# Side-chain swaps in a minibinder against a bacterial nucleotidyltransferase domain

The target is a bacterial polymerase beta nucleotidyltransferase domain-containing protein: MKKPVSKIVRPSEKERALARLSKRYRLSAFYAFGSRAKDAAALVRRKSGKLARSDRDVDIAVLPDVQVVLSAREKVEISLELEELLGAPRVDLVILPEADPFLALNIVRGELLYANDLDRQARHELYVLRRAGDLIPFKKERIRMIMEEGAR

The starting design is a 69-residue helical minibinder: MDIDDLSEAQQRELFVELLAQIFGEGSGEAPESGEAREADEREYERMMELTRRSPALKAEARAFIKANQ

In silico complex, binder last:
């Protein structure tokens, strides 16, 4: 049996499952975000277990490989596989490049569950940060306009 | 029509129709237009809403996917 030449840390069963999904659906990275992000990340890195029972969604984002557009079929398949993998009653799946700038920022500030191409993942996070930074003045102005409209 | 307005039988009929649309011949191809993408998104969302409401339909969807992998 051939020993791995990587570091002493071995991927968990769930990390290997994410790797298989990554290959099958051509996905560069998975993120967990929202209120259950840290629990999902801990579960993925542990060797066993389930998320604590909750009626709340588990929010997962994927970064597809360059130029990959996921079909309805693929999104259903990925969503149901993630629900089974995490033991969650509901997974809300977001396609990171399709997210609005501030949702995308929230996603990348969450937990990175798996990446097969760390350079692509890092470059995309920089793009998200830059895009959100460029739009902060517009978001503040939009909030100001909404507050003024409601006061009428 | 909102899924909340459908009977259990009507939800099952919608589920079967969505299976055919989402997993039928030519499925897996990326939508090529804005209208096709919106239709694709609606199909995806309705399927996920049905499976969230019905563990039985979710199990059927999982079995269907497994049989077709």
């Amino acid at each position: 049996m051939k020993k791995p030449v990587s570091k002493i840390v071995r991927p968990s069963e769930k990390e290997r499952a994410l790797a298989r999904l990554s290959k099958r659906y051509r996905l560069s990275a998975f993120y967990a975000f929202g209120s259950r992000a840290k629990d999902a990340a801990a579960l993925v890195r542990r060797k066993s277990g389930k998320l604590a029972r909750s009626d709340r969604d588990v929010d997962i984002a994927v970064l597809p490989d360059v130029q990959v557009v996921l079909s309805a079929r693929e999104k259903v398949e990925i969503s149901l596989e993630l629900e089974e993998l995490l033991g969650a009653p509901r997974v809300d799946l977001v396609i990171l490049p399709e997210a609005d700038p501030f949702l995308a920022l929230n996603i990348v500030r969450g937990e990175l569950l798996y990446a097969n191409d760390l350079d692509r993942q890092a470059r995309h996070e920089l793009y998200v940060l830059r895009r959100a930074g460029d739009l902060i003045p517009f978001k503040k102005e939009r909030i100001r306009m909404i507050m003024e409209e409601g006061a009428r | 029509m909102d899924i909340d307005d459908l009977s259990e039988a009507q939800q099952r009929e919608l589920f079967v129709e969505l299976l055919a649309q989402i997993f039928g011949e030519g499925s897996g191809e990326a939508p090529e237009s804005g209208e096709a993408r919106e239709a694709d998104e609606r199909e995806y969302e309705r399927m996920m809403e049905l499976t969230r409401r019905s563990p039985a339909l979710k199990a059927e969807a999982r079995a269907f996917i497994k049989a077709n992998q």

The site centres on a target helix, where Ala72, Val76 and Leu80 offer a nonpolar surface bordered by Arg73, Lys75, Glu77 and Glu83. A loop bearing Val69 and Ser71 precedes it, and Pro89 and Arg90 follow. All structures and binding effects described here are computed, not measured. Each design is built on and compared with the template, the best design so far.

## 1. Position 29

Threonine goes in place of Glu29, a binder loop residue that grazes target Ser71. Predicted binding is stronger, and this design becomes the template. Thr29 is equally peripheral, but binder residues 27 and 30 now meet Ser71 and Ile22 reaches target Val76, suggesting that the loop settles differently.

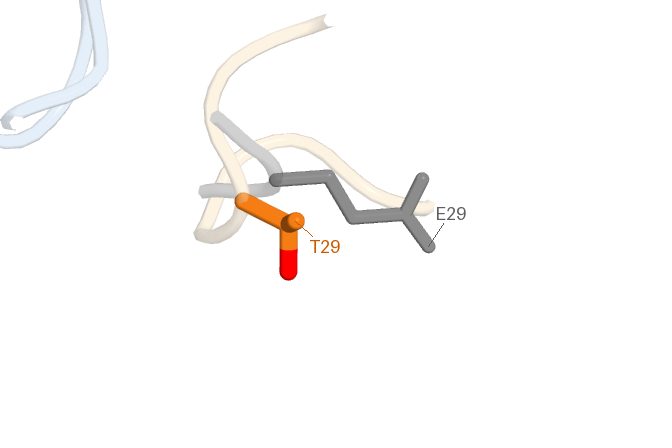
Threonine in place of Glu29, with no target residue near enough to draw; close-ups show old side chains gray, new ones orange and target residues blue. Throughout, dashed lines are the polar contacts of just the one model drawn; only those that persist from model to model count as bonds in the text.

## 2. Positions 27, 47 and 52

The binder takes threonine in place of loop residue Ser27 and, in helix 2, leucine in place of Met47 and histidine in place of Arg52. These respectively contact target Ser71 and Arg73, Val76, and Arg90 through Asp92. The design is more likely to bind, by the model, and all three swaps carry forward. Thr27 loses steady contact, Leu47 keeps Val76, His52 hydrogen-bonds to target Glu83, and binder Glu49 pairs with Arg90. Removing a positive charge beside Arg90 may help, though no swap is isolated.

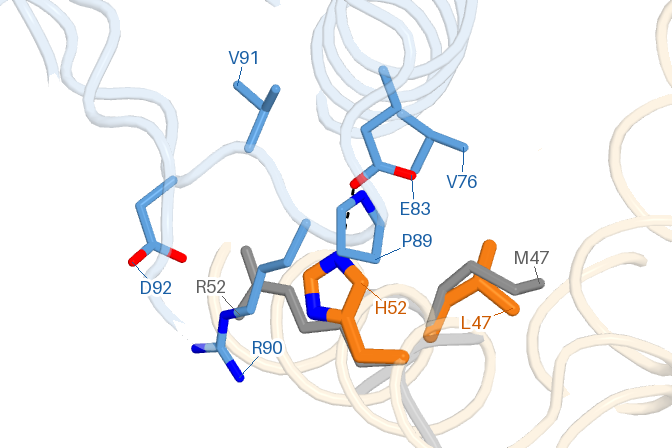
Histidine in place of Arg52 and leucine in place of Met47, with target Val76, Glu83 and Arg90.

## 3. Positions 41, 47 and 58

This design has glutamine in place of Glu41, which pairs with target Lys75, valine in place of Leu47, which rests on Val76, and methionine in place of Lys58. That helix 3 lysine touches target Leu80, Glu83 and the Pro89 backbone. Predicted binding is far weaker. Val47 keeps its contact, Gln41 only hydrogen-bonds to Lys75, and Met58 retains just Leu80. The lost charge pairs are plausible causes.

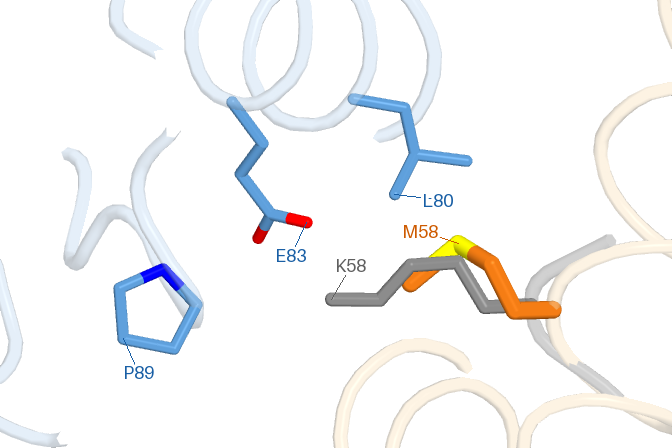
Methionine in place of Lys58, with target Leu80, Glu83 and Pro89.

## 4. Positions 23, 44 and 62

The swaps are isoleucine in place of Phe23, tryptophan in place of Tyr44 and valine in place of Arg62. The old residues respectively contact target Arg73, Val76 and Glu77; Ala72, Lys75, Val76 and Ser79; and Leu80. By the model, binding is less likely. Trp44 reaches target Leu93 but drops the Ser79 hydrogen bond, Ile23 keeps only Arg73, and Val62 scarcely meets Leu80. Thinner coverage of the helix may be responsible.

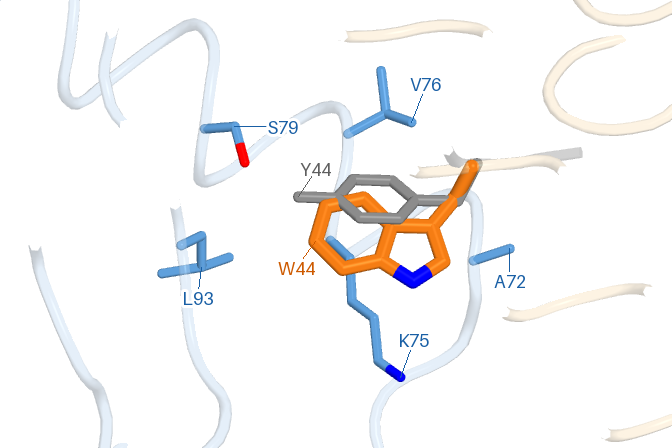
Tryptophan in place of Tyr44, with target Ala72, Lys75, Val76, Ser79 and Leu93.

## 5. Positions 40, 49 and 58

Serine stands in place of Asp40, which hydrogen-bonds to the target's Ala72 backbone, threonine in place of Glu49, the partner of Arg90, and glutamate in place of Lys58, the partner of Glu83. Predicted binding weakens sharply. The binder adopts another pose, with none of the new residues in steady contact. Repulsion between Glu58 and target Glu83 could contribute.

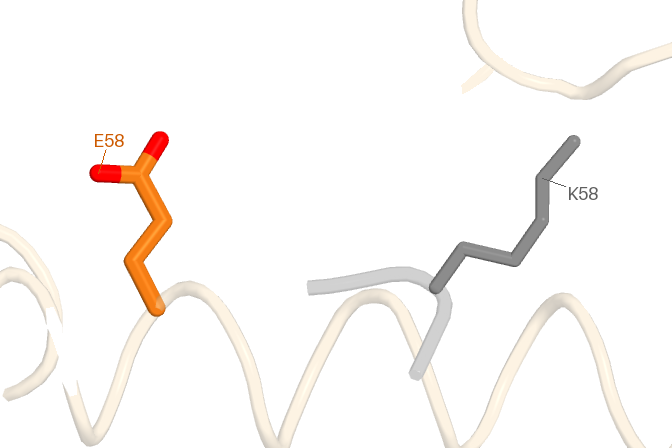
Glutamate in place of Lys58, with the old binder overlaid on the new pose and no target residue near enough to draw.

## 6. Positions 30, 44 and 52

Here proline is in place of Ala30, which touches target Val69 and Ser71, phenylalanine in place of Tyr44, which bonds to Ser79, and arginine in place of His52, which bonds to Glu83. The model makes this design much less likely to bind. Pro30 keeps its contacts, Phe44 loses the hydrogen bond, and Arg52 regains target Asp92 but again sits beside Arg90. Charge repulsion or a stiffened loop might matter.

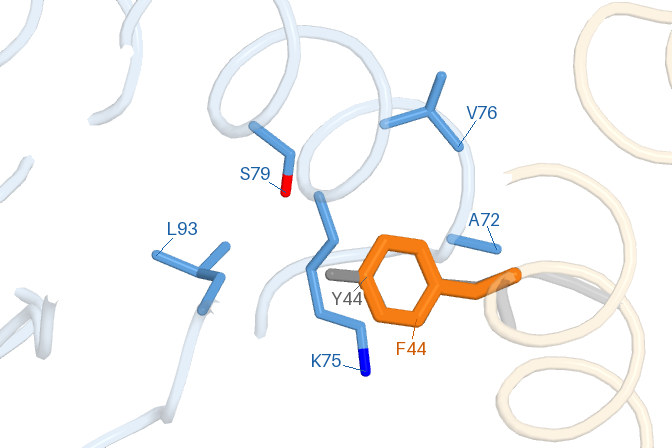
Phenylalanine in place of Tyr44, with target Ala72, Lys75, Val76 and Ser79.

## 7. Positions 58, 62 and 68

Helix 3 receives alanine in place of Lys58, leucine in place of Arg62 and serine in place of Asn68. The first two contact target Leu80, Lys58 also pairing with Glu83, while Asn68 brushes Arg73. Predicted binding is much weaker. Leu62 lies against target Leu80 and Glu84, and Ser68 stays marginal, but Ala58 makes no steady contact. Losing the lysine is again a suspect.

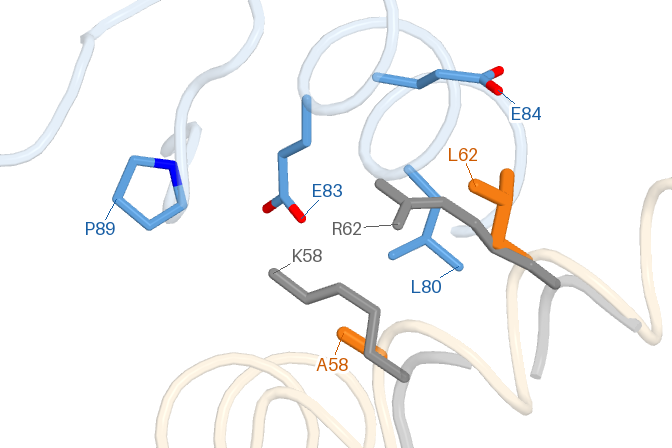
Leucine in place of Arg62 and alanine in place of Lys58, with target Leu80, Glu83, Glu84 and Pro89.

## 8. Positions 22, 62 and 65

This design puts leucine in place of Ile22, leucine in place of Arg62 and alanine in place of Ile65, residues contacting target Ala72 and Arg73, Leu80, and Glu77 respectively. It is less likely to bind, by the model. Leu22 loses Arg73, Leu62 adds Glu84 but drops the Leu80 backbone bond, and Ala65 still meets Glu77. A looser fit is possible.

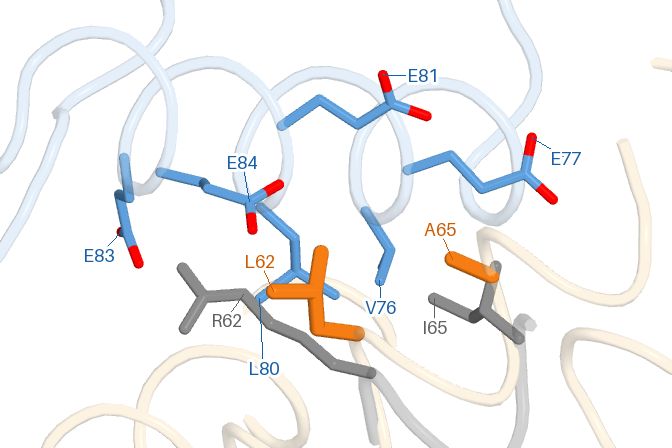
Leucine in place of Arg62 and alanine in place of Ile65, with target Glu77, Leu80 and Glu84.

## 9. Position 40

The only swap is isoleucine in place of Asp40, the helix 2 residue bonded to target Ala72's backbone. Predicted binding falls steeply. The pose changes and Ile40 has no steady contact. An acidic side chain probably suits this spot because the first turn of a helix carries a partial positive charge.

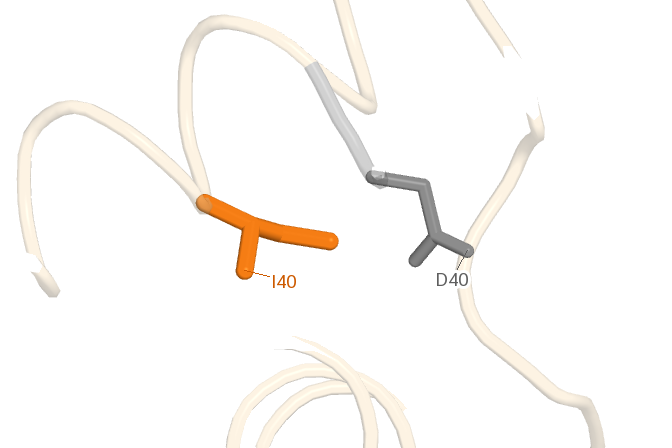
Isoleucine in place of Asp40, with the old binder overlaid on the new pose and no target residue near enough to draw.

## 10. Positions 40, 45 and 47

Helix 2 takes glutamate in place of Asp40, leucine in place of Glu45 and phenylalanine in place of Leu47. Asp40 contacts target Ala72, Leu47 contacts Val76, and Glu45 has no steady partner. Stronger binding is predicted, making this the template. Glu40 trades the backbone bond for packing against Ser71 and Ala72, Leu45 remains unengaged, and Phe47 covers Val76. Fuller packing may help, but the credit cannot be divided.

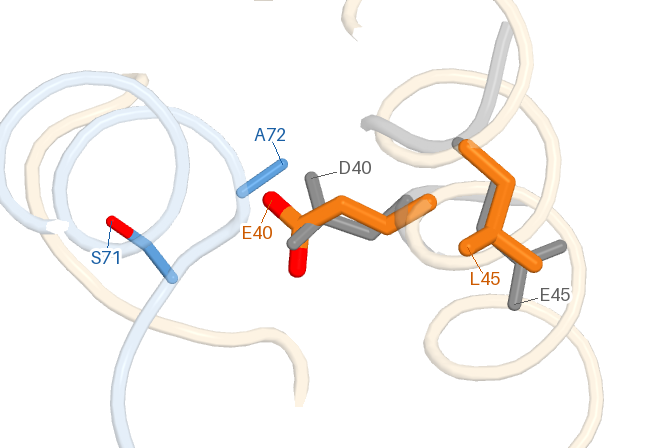
Glutamate in place of Asp40 and leucine in place of Glu45, with target Ser71 and Ala72.

## 11. Position 49

Arginine is tried in place of Glu49, which forms a salt bridge with target Arg90. The model rates binding less likely. Arg49 has no steady contact, and binder Ile22 leaves target Val76. A positive charge facing Arg90 is presumably unfavorable.

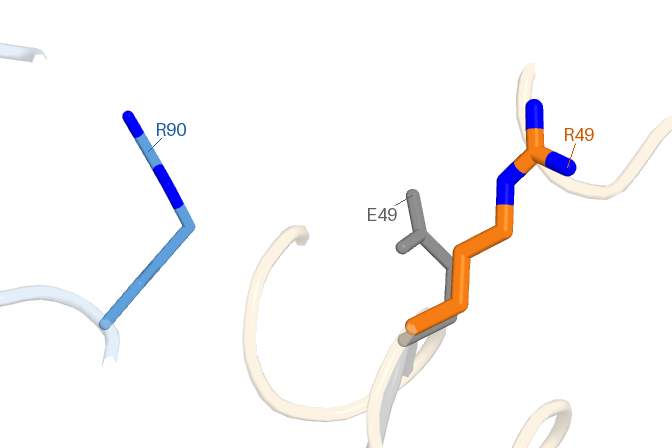
Arginine in place of Glu49, with target Arg90.

## 12. Positions 27, 40 and 61

The binder has glutamate in place of Thr27, lysine in place of Glu40 and leucine in place of Ala61. Glu40 lies against target Ser71 and Ala72, while Thr27 skims Ser71 and Arg73 and Ala61 skims Leu80. Predicted binding is weaker. Leu61 reaches target Val76 and Leu80, but Glu27 disengages, Lys40 hardly meets Ala72, and binder Tyr44 loses Ser79. Charge reversal at 40 or crowding at 61 could explain this.

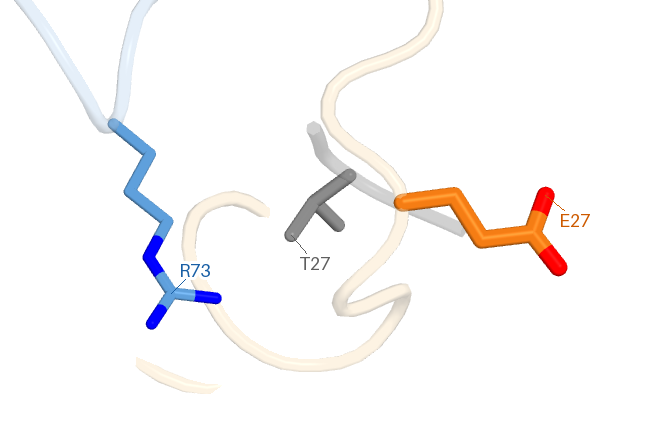
Glutamate in place of Thr27, with target Arg73.

## 13. Position 30

Valine sits in place of Ala30, the loop residue against target Val69. Predicted binding is essentially unchanged, so the template stays. Val30 adds target Ser71 as binder Glu40 loses it, perhaps an even exchange.

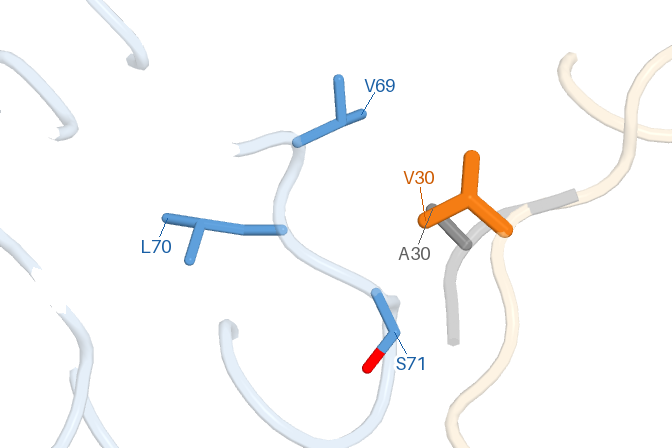
Valine in place of Ala30, with target Val69, Leu70 and Ser71.

## 14. Positions 49, 58 and 62

The swaps are aspartate in place of Glu49, arginine in place of Lys58 and glutamine in place of Arg62, which pair with target Arg90, Glu83 and Glu84 respectively. By the model, binding is about as likely, and the template stands. Asp49 disengages and Gln62 nearly does, but Arg58 keeps Glu83 and binder Lys66 takes over Glu84. Positive charge at 58 seems more important than the salt bridge at 49.

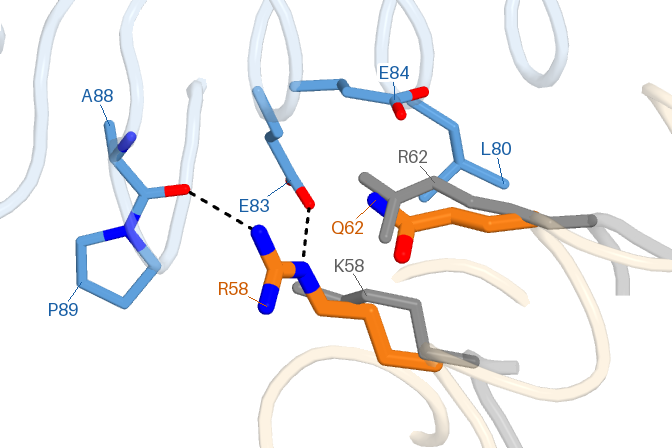
Arginine in place of Lys58 and glutamine in place of Arg62, with target Leu80, Glu83, Glu84 and Pro89.

## 15. Position 22

Arginine goes in place of Ile22, which packs from helix 1 against target Ala72, Arg73 and Val76. Far weaker binding is predicted. Arg22 finds no steady partner, and binder Phe23 loses target Glu77. A long cation likely fits poorly on a nonpolar patch beside Arg73.

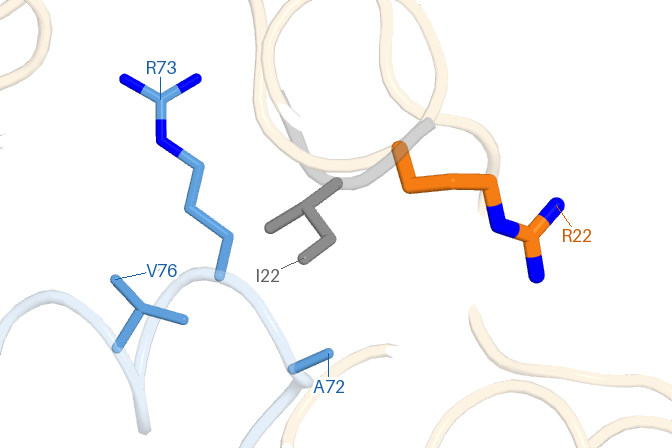
Arginine in place of Ile22, with target Ala72, Arg73 and Val76.

## 16. Positions 40, 43 and 44

This design has aspartate in place of Glu40, which touches target Ser71 and Ala72, lysine in place of the unengaged Glu43, and phenylalanine in place of Tyr44, which bonds to Ser79. Predicted binding barely moves, and the template is retained. Asp40 restores the Ala72 backbone bond, Lys43 stays unengaged, and Phe44 exchanges Ser79 for target Leu93. The tyrosine hydroxyl appears dispensable here, so its loss alone is unlikely to explain design 6.

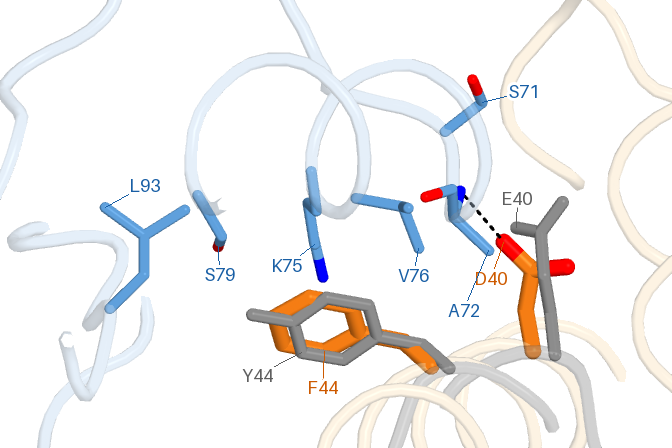
Phenylalanine in place of Tyr44 and aspartate in place of Glu40, with target Ser71, Ala72, Val76, Ser79 and Leu93.

## What the target asks of a binder

The best overall is design 10: MDIDDLSEAQQRELFVELLAQIFGEGTGTAPESGEAREAEEREYLRFMELTHRSPALKAEARAFIKANQ

It carries Thr27, Thr29, Glu40, Leu45, Phe47 and His52. Its modelled interface is confident, and its predicted binding is far stronger than the starting design's.

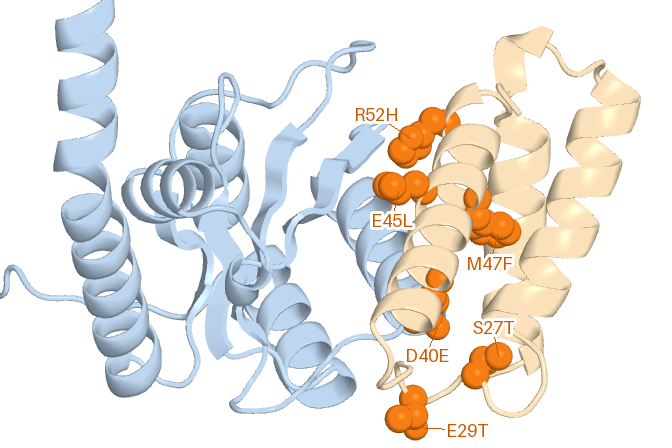
The final complex, with the target pale blue, the binder pale orange and side chains that differ from the start as orange spheres.

The predictions favor nonpolar coverage of target Ala72, Val76 and Leu80, supplied by binder Ile22, Phe23, Phe47, Met48 and tyrosine or phenylalanine at 44. Around this core they favor an acid at binder position 40, by the start of the target helix, and lysine or arginine at 58, facing target Glu83. The best design also sets Glu41 against target Lys75 and His52 against Glu83 and Arg90, although neither is tested alone. Binder position 30 accepts alanine or valine.

The clearest predicted liabilities, each from a single swap, are arginine at 22, isoleucine at 40 and arginine at 49. Combined swaps also argue against removing the positive charge at 58 and, more tentatively, against arginine at 52, beside target Arg90.